# Reading a nanobody interface with BamE

The target is BamE from Bacteroidota, an assembly factor that helps build proteins into the bacterial outer membrane. The sequence used may cover only one domain.

Target sequence: MSYNPNYPFDKEKWLTNKDKRYELSADIIESKMLIGKTKSEIKQLLGDEGNSDNSDYWNYYLGFRSGFAIIDASVLYNEFEDGKAVKIGQRET

The binder is a nanobody (VHH) of 120 residues.

Starting sequence: EVQLVESGGGLVQPGGSLRLSCTTSTSISRFNAVGWYRQAPGKQRELVASIINFAVLKYADSMKGRFTISRDNARNTVFLEMNNLTTEDTAVYYCNALNLLGPDDEENYWGQGTQVTVSS

In silico complex, binder last:
């Protein structure tokens, strides 16, 4: 069994516990809750993290996974076409 | 090409304080993350503090409120204020800037480092 939690998305937890967002990111991706959303709608759901409205590639911080000898941040990326999210994923930096 | 220049290191007694500066040759607003790492002799480089997505601040747990990262966009400078220093804080401190351009595309820049030595 994996000890990496995968919780349902919770806006309050997302906004207040930024270092633990990696516990929520799988649900965001698998539920496709952001697909088809506008940039404004995504800001309402996830908050405004300073991504440019002119950019079609956005990032949200998910946390650092210390203790695995990996000290880089994980991010949730969003790709937009015609102002709507078309691809959501997670990457390490 | 982007250059990061650290300054402010030096020799300090235990319990002392230092303020490190990192000046970038371009606007620091272009980066998704700017921050500080350190490396002591014989150890792996570790995160000290980072400003992520212009607002999210991350500190390594071992810094426990002793260190403060900040930025001055007008001067293209990132600061690290280090207080209550101990000999275990002795290391070369490196400035880092990261820009995420796409799912497989990034720019990652490092400074040359500035030595911090805590010794009685």
């Amino acid at each position: 069994m994996s000890y990496n939690p995968n919780y349902p998305f919770d806006k309050e937890k997302w906004l207040t516990n930024k270092d633990k967002r990696y516990e929520l990111s799988a649900d965001i991706i698998e539920s496709k809750m952001l697909i088809g959303k506008t940039k404004s709608e995504i800001k309402q759901l996830l908050g405004d993290e300073g991504n440019s409205d002119n950019s079609d590639y956005w990032n949200y911080y998910l946390g650092f996974r210390s203790g695995f000898a990996i000290i880089d941040a994980s991010v949730l990326y969003n790709e937009f076409e015609d102002g709507k999210a078309v691809k959501i994923g997670q990457r390490e930096t | 090409e982007v250059q990061l220049v650290e300054s402010g290191g030096g020799l300090v007694q235990p319990g002392g304080s230092l303020r490190l500066s990192c000046t970038t040759s371009t606007s620091i607003s272009r980066f998704n993350a700017v921050g500080w790492y350190r490396q002591a002799p014989g150890k792996q480089r570790e995160l000290v503090a980072s400003i992520i997505n212009f607002a999210v601040l991350k500190y390594a747990d071992s810094m426990k409120g002793r260190f403060t990262i900040s930025r001055d966009n007008a001067r293209n400078t990132v600061f690290l204020e280090m207080n209550n220093l101990t000999t275990e804080d002795t290391a070369v401190y490196y400035c880092n800037a990261l820009n995420l351009l796409g799912p497989d595309d990034e720019e990652n820049y490092w400074g040359q480092g500035t030595q911090v030595t805590v010794s009685s």

The site on the target combines strand residues (Tyr57, Asn59, Tyr60, Tyr61, Val75, Tyr77, Glu79, Lys87 and Arg91) with loop residues (Glu49, Gly50, Asn51, Phe64, Ala73 and Thr93). Numbering runs sequentially along each chain and follows no antibody scheme.

Nothing here is measured: all structures and effects on binding are computed. Each round makes substitutions in the template, the best design so far, and compares the variant with it.

## Round 1: P103G

The P103G substitution is predicted to reduce affinity for the target. In CDR3, Pro103 rests against the target's Tyr57, Tyr77 and Glu79, while its backbone hydrogen-bonds to Arg91. With glycine, the complex cannot be modelled reliably. Removing the ring plausibly costs nonpolar surface and loosens the loop. The starting design remains the template.

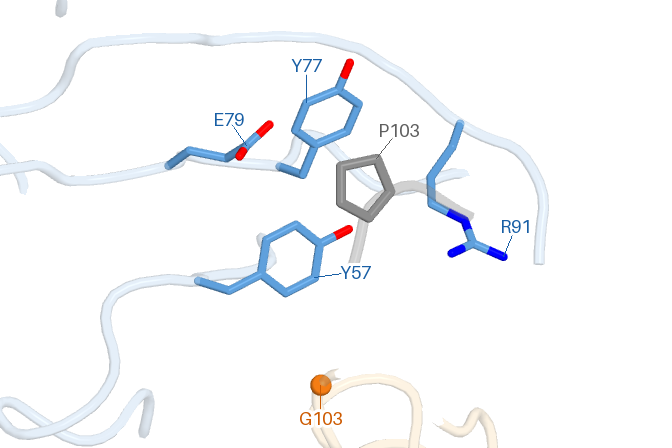
P103G overlaid on the template's pose near target Tyr57, Tyr77, Glu79 and Arg91, with the old side chain gray, the new residue orange and the target blue. Here and below, any dashes link polar atoms that lie close in one sampled model; some don't hold up in repeat predictions, and the text doesn't count them.

## Round 2: F54N

F54N is expected to make no difference to binding. Phe54 in CDR2 lies against the target's Gly50, whereas the smaller, polar asparagine only grazes Glu49 and Gly50. The aromatic contact seems to contribute little in this template, which stays unchanged.

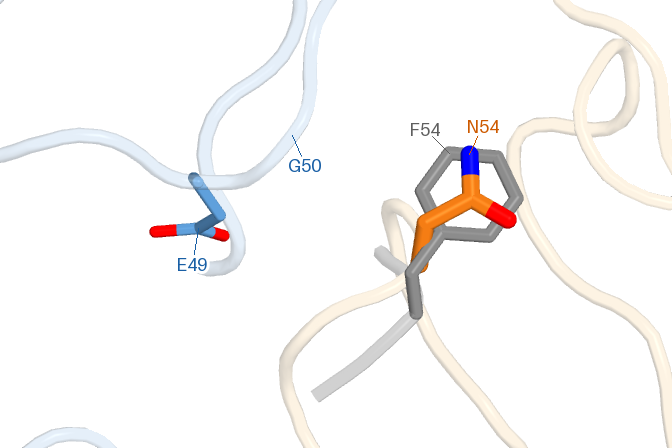
F54N beside target Glu49 and Gly50.

## Round 3: L100Y

For L100Y, the predicted consequence is a large loss in complex formation. Leu100 in CDR3 nestles among the target's Asn59, Val75 and Thr93, and the tyrosine variant finds no dependable binding arrangement. A long, rigid ring with a polar tip may not fit where the branched leucine does. Leucine stays.

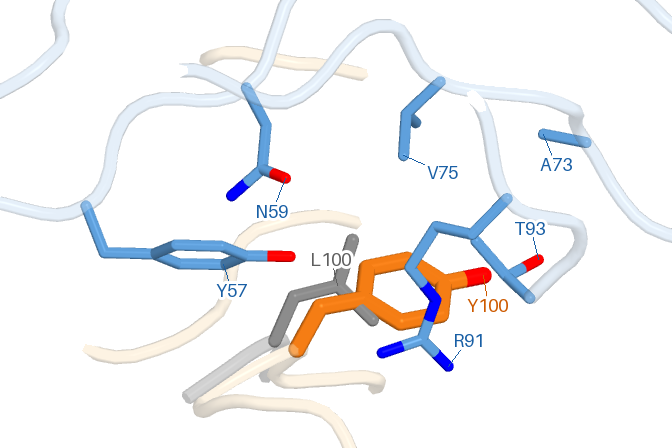
L100Y overlaid on the template's pose, among target Asn59, Val75, Arg91 and Thr93.

## Round 4: D105E

Next comes D105E, and the resulting binder is expected to be about as tight as the template. Asp105 in CDR3 only brushes the target's Arg91, while Glu105 hydrogen-bonds to it through the backbone. The charge is the same and the new bond brings no evident benefit, so the substitution is not kept.

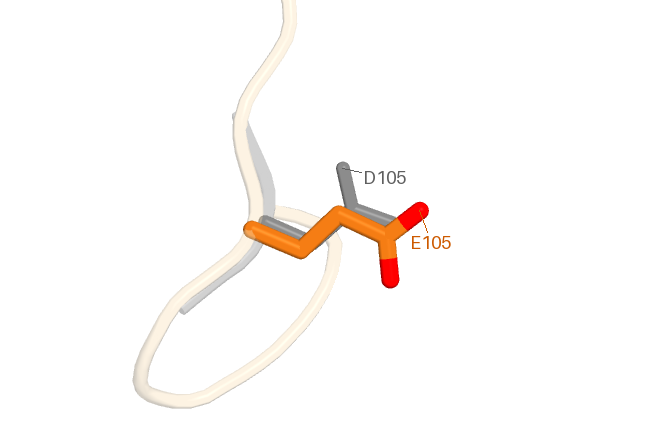
D105E, with no target residue near enough to be drawn.

## Round 5: A33V and K58S

With A33V and K58S together, predicted affinity increases. Ala33 in CDR1 has no stable partner, and the larger valine just reaches the target's Thr93. In CDR2, Lys58 lies against the target's Phe64, whereas serine contacts Tyr61 and hydrogen-bonds to it.

Elsewhere, binder Tyr37 gains a hydrogen bond to target Asp72, and binder Lys64 a salt bridge to target Asp19, while some CDR2 contacts lapse. Neither substitution can be credited alone. Both enter the template.

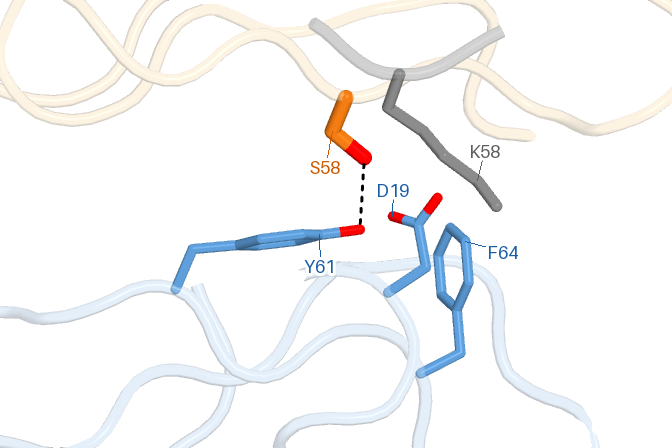
K58S with target Asp19, Tyr61 and Phe64.

## Round 6: N32L

The N32L substitution lowers predicted affinity. Asn32 in CDR1 lightly touches the target's Asn59, and leucine extends this faint contact to Val75 and Thr93. However, the pose shifts, and binder Asn53 loses its hydrogen bond to the backbone of target Asn59. The added nonpolar surface apparently does not pay for the rearrangement. Asn32 is retained.

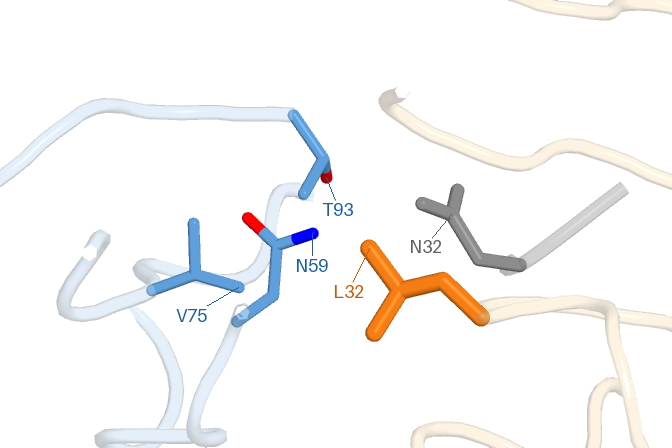
N32L near target Asn59, Val75 and Thr93.

## Round 7: N53H and P103V

Combining N53H with P103V is predicted to impair binding severely. In the template, Asn53 of CDR2 hydrogen-bonds to the target's Asn51 and to the backbone of Asn59, while Pro103 meets Tyr57, Tyr77 and Glu79. The variant has no trustworthy pose. Histidine may not reproduce the amide's bonding geometry, and branched valine may strain CDR3, but the effects cannot be separated. Both are dropped.

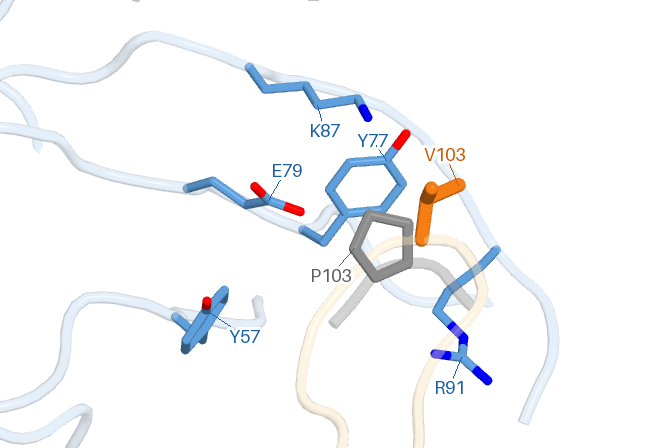
P103V with target Tyr57, Tyr77, Glu79, Lys87 and Arg91.

## Round 8: N32Q and V33A

For N32Q with V33A, the computed result is a large loss. In CDR1, Asn32 and Val33 only skim the target's Asn59 and Thr93, respectively. Lengthening the first and returning the second to alanine leaves the binder's placement uncertain. Such light contacts do not explain so large an effect, though a change in loop shape might. The template stands.

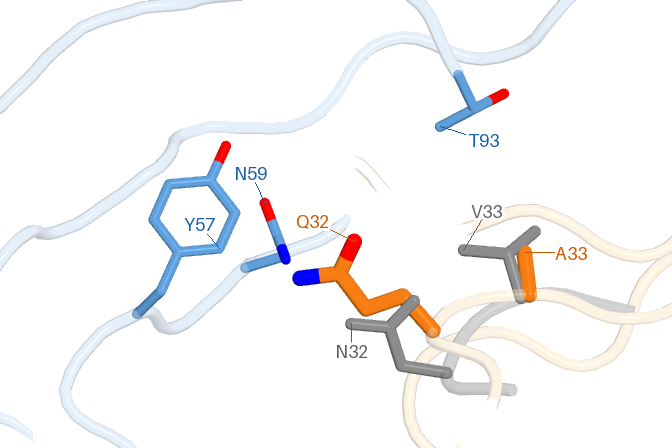
N32Q and V33A overlaid on the template's pose, near target Tyr57, Asn59 and Thr93.

## Round 9: P103A

Here the substitution is P103A, and the variant is predicted to bind more tightly than the template. Alanine gives up proline's contacts with the target's Tyr57 and Arg91, but stays against Tyr77 and forms a backbone hydrogen bond to Glu79. In CDR2, binder Asn53 regains a hydrogen bond to target Glu49.

Unlike proline, alanine has a backbone NH to donate. Glycine has one too and fared worse in round 1, so the methyl group probably matters, providing contact and restraining the loop without valine's bulk. Ala103 joins the template.

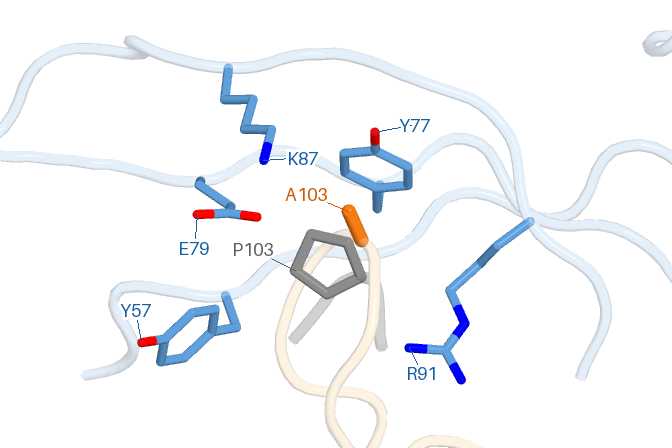
P103A with target Tyr57, Tyr77, Glu79, Lys87 and Arg91.

## Round 10: E106D

With E106D, modelled affinity falls below the template's. Both acids form a salt bridge from CDR3 to the target's Arg91, but in the variant binder Asn53 loses its contacts with target Glu49 and Tyr61. Perhaps the shorter aspartate keeps the bridge only by tugging the binder slightly out of place. Glutamate stays.

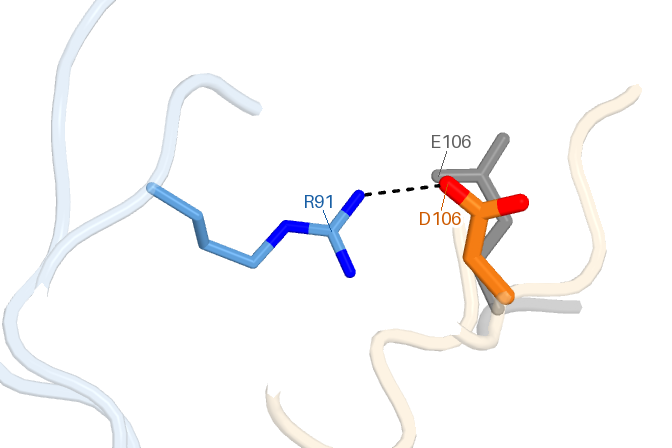
E106D beside target Arg91.

## Round 11: F54H and G102Y

The pair F54H and G102Y is expected to reduce affinity. In the template, Phe54 lies against the target's Glu49 and Gly50, and Gly102 in CDR3 makes a backbone hydrogen bond to Arg91. The variant docks differently, and neither new residue keeps a lasting contact. Since position 54 tolerated asparagine earlier, the bulky tyrosine is the likelier cause, although it is not tested alone. Neither is kept.

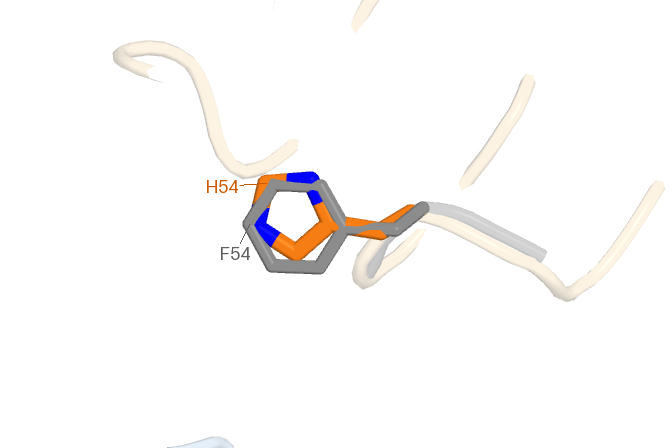
F54H, with the old binder overlaid on the new pose and no target residue near enough to be drawn.

## Round 12: L100V and L101W

Together, L100V and L101W greatly weaken predicted binding. Valine preserves Leu100's backbone hydrogen bond to the target's Asn59 and its contact with Arg91, but loses the packing against Asn59, Val75 and Thr93. Next door in CDR3, Leu101 rests on the target's Tyr57, which tryptophan hardly reaches. Valine seems too short and tryptophan awkwardly large, and either could drive the loss. Both leucines remain.

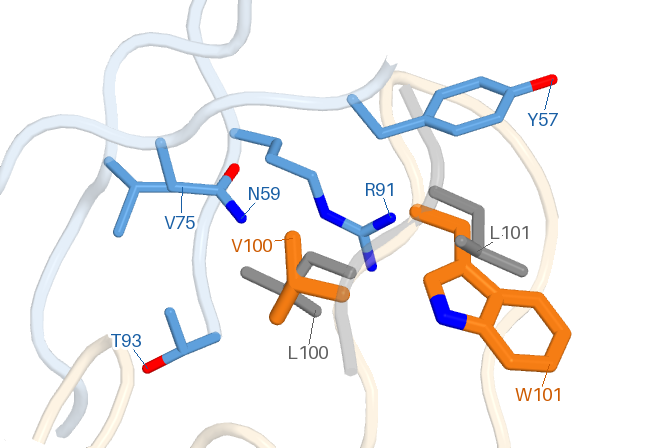
L100V and L101W with target Tyr57, Asn59, Val75, Arg91 and Thr93.

## Round 13: L100G

For L100G, the prediction is a steep loss of affinity. Glycine removes the side chain that fills the space among the target's Asn59, Val75, Arg91 and Thr93, and no reliable complex emerges. Taken with the tyrosine and valine variants, this suggests that the spot needs a nonpolar group of about leucine's size and shape. The template is unchanged.

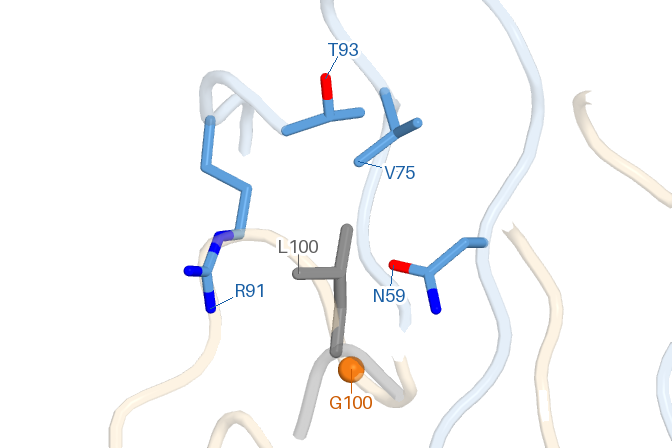
L100G overlaid on the template's pose, among target Asn59, Val75, Arg91 and Thr93.

## Round 14: I52F and G102S

The variant carrying I52F and G102S is computed to be a much looser binder. Ile52 in CDR2 sits against the target's Tyr61 and Phe64, and phenylalanine trades Phe64 for Val75. Ser102 keeps glycine's backbone hydrogen bond to target Arg91 and adds one to Tyr57. Yet the pose shifts, and binder Asn53 parts from target Glu49 and Tyr61. Extra bulk at either position could be displacing the binder. Both substitutions are discarded.

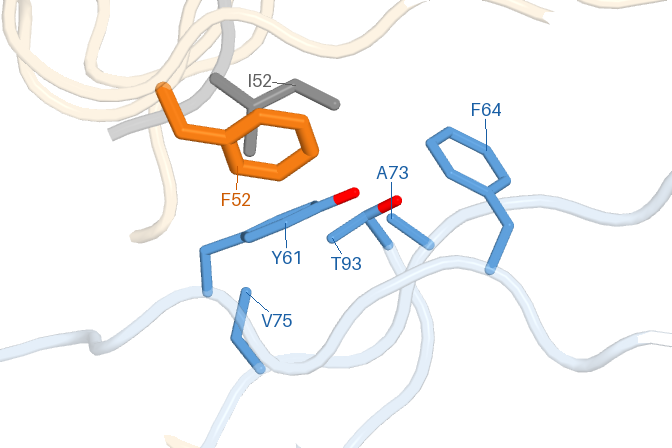
I52F with target Tyr61, Phe64, Ala73, Val75 and Thr93.

## Round 15: D104I

With D104I, predicted affinity decreases. Aspartate and isoleucine at this CDR3 position both make only glancing contact with the target's Arg91, so the local contacts do not explain the result. Losing a negative charge near the arginine may matter, as may a change in loop shape. Asp104 is retained.

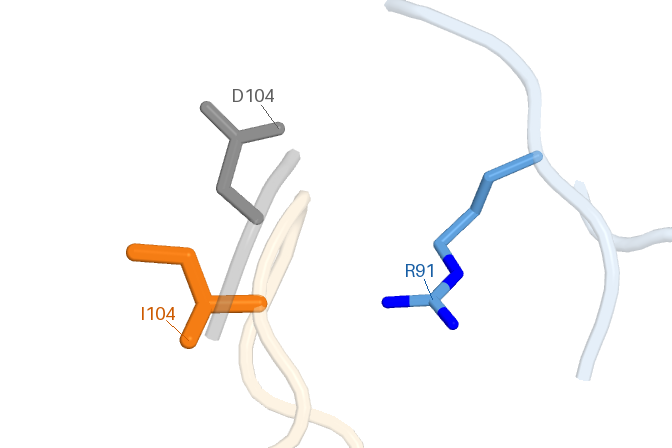
D104I near target Arg91.

## Round 16: L98F and D105V

The L98F and D105V substitutions sharply reduce modelled affinity. At position 98 in CDR3, phenylalanine contacts the target's Thr93, as leucine does. Val105 loses the backbone hydrogen bond that Asp105 makes to target Arg91 in this template, and binder Asn53 again leaves target Glu49 and Tyr61. Crowding by the ring and the loss of an acid near Arg91 are both plausible causes. Neither substitution is carried forward.

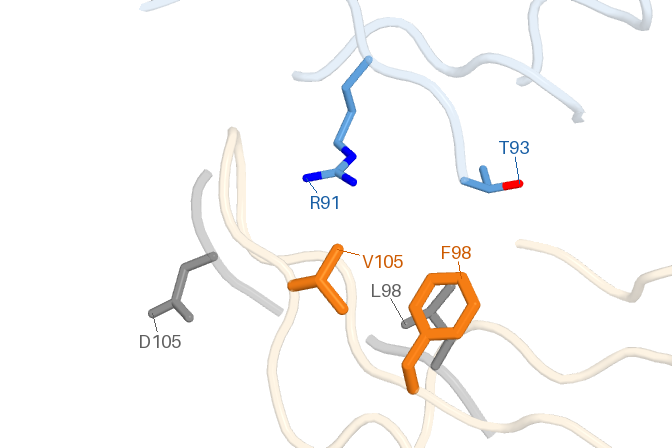
L98F and D105V with target Arg91 and Thr93.

## Round 17: S58N

S58N is predicted to improve binding. In the current template, Ser58 of CDR2 lies against the target's Phe64, and asparagine does the same. Binder Ile52 gains contact with target Ala73, while binder Leu100 loses touch with target Val75. The somewhat larger amide may seat CDR2 better, although the contacts offer no clear explanation. Asn58 enters the template.

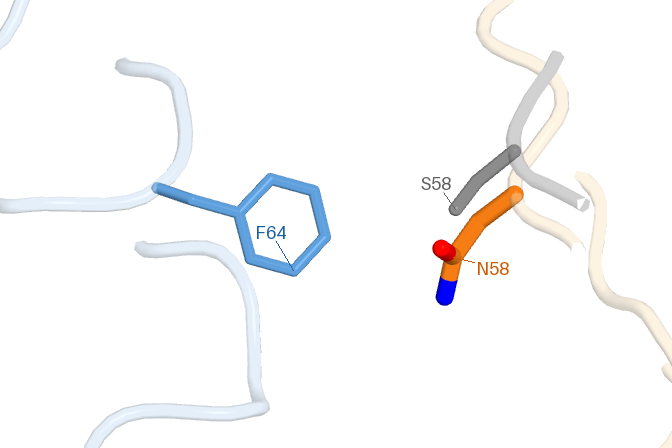
S58N beside target Phe64.

## Round 18: F54Q and E106D

For F54Q with E106D, the expected consequence is a loss of affinity. Phe54 now covers the target's Gly50 and Asn51, whereas glutamine merely skims Glu49 and Gly50. Asp106 preserves the salt bridge to target Arg91, but binder Asn32, Val33 and Ile52 each lose packing. E106D was unfavorable alone in round 10, so glutamine need not be responsible. The template stays as it is.

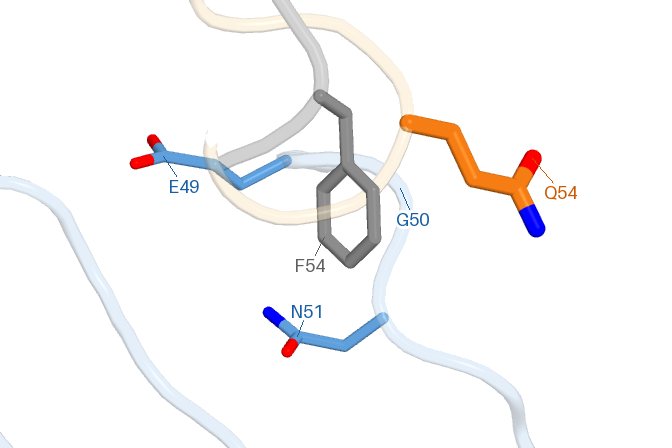
F54Q near target Glu49, Gly50 and Asn51.

## Round 19: L101R

The L101R variant is predicted to bind more loosely than the template. Arginine lies against the target's Tyr57, as Leu101 does, but packing is lost between binder Asn32 and target Asn59, and between binder Ile52 and target Tyr61. A long, positive side chain may suit this spot poorly, with target Arg91 close to the loop. Leucine is kept.

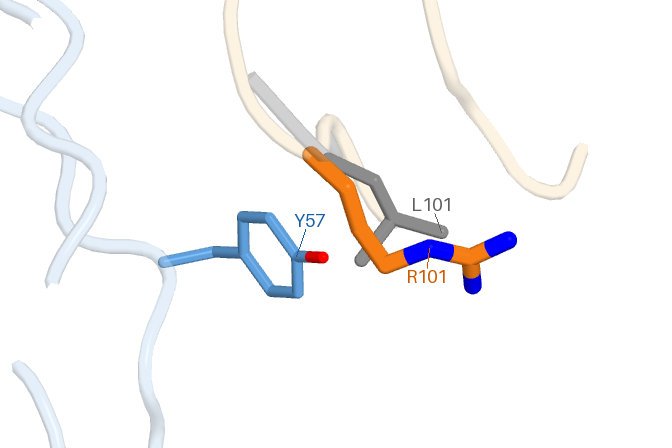
L101R beside target Tyr57.

## What the target asks of a binder

The best design is the template from round 17. It differs from the start by A33V, K58N and P103A, and is predicted to bind far better.

Final sequence: EVQLVESGGGLVQPGGSLRLSCTTSTSISRFNVVGWYRQAPGKQRELVASIINFAVLNYADSMKGRFTISRDNARNTVFLEMNNLTTEDTAVYYCNALNLLGADDEENYWGQGTQVTVSS

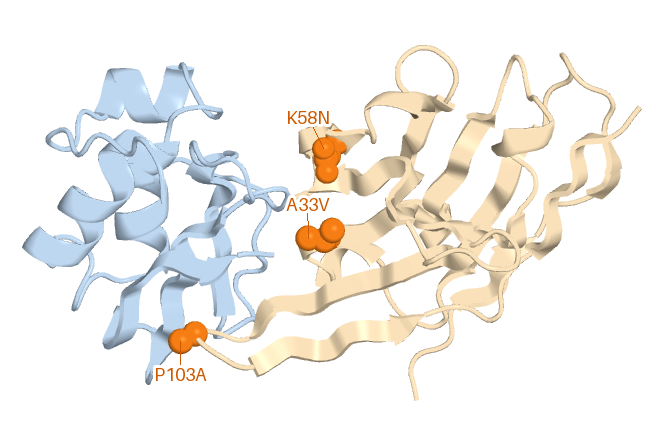
The final complex, with the target pale blue, the binder pale orange and the side chains that differ from the start shown as orange spheres.

In CDR3, the predictions favor leucine at position 100, against the target's Asn59, Arg91 and Thr93, and leucine at 101, against Tyr57. They favor small residues next: Gly102 for a backbone bond to target Arg91, and Ala103 to meet target Tyr77 and Glu79. The acidic stretch that follows is best preserved, with glutamate at 106 for the salt bridge to Arg91. Position 105 accepts either acid.

In CDR2, the favored design sets Ile52 against the target's Tyr61, Phe64 and Ala73, and Asn58 against Phe64. Binder Asn53 hydrogen-bonds to target Glu49 and the backbone of Asn59, while position 54 appears more tolerant. In CDR1, Asn32 bonds to target Asn59 and Val33 rests on target Thr93.

The predictions argue against glycine at 100 or 103, tyrosine at 100, leucine at 32, arginine at 101, isoleucine at 104 and aspartate at 106. New aromatics at 52, 98, 101 and 102 also fare poorly, though each is tested only alongside another substitution. Overall, the modelled site favors compact side chains that let CDR2 and CDR3 stay seated together.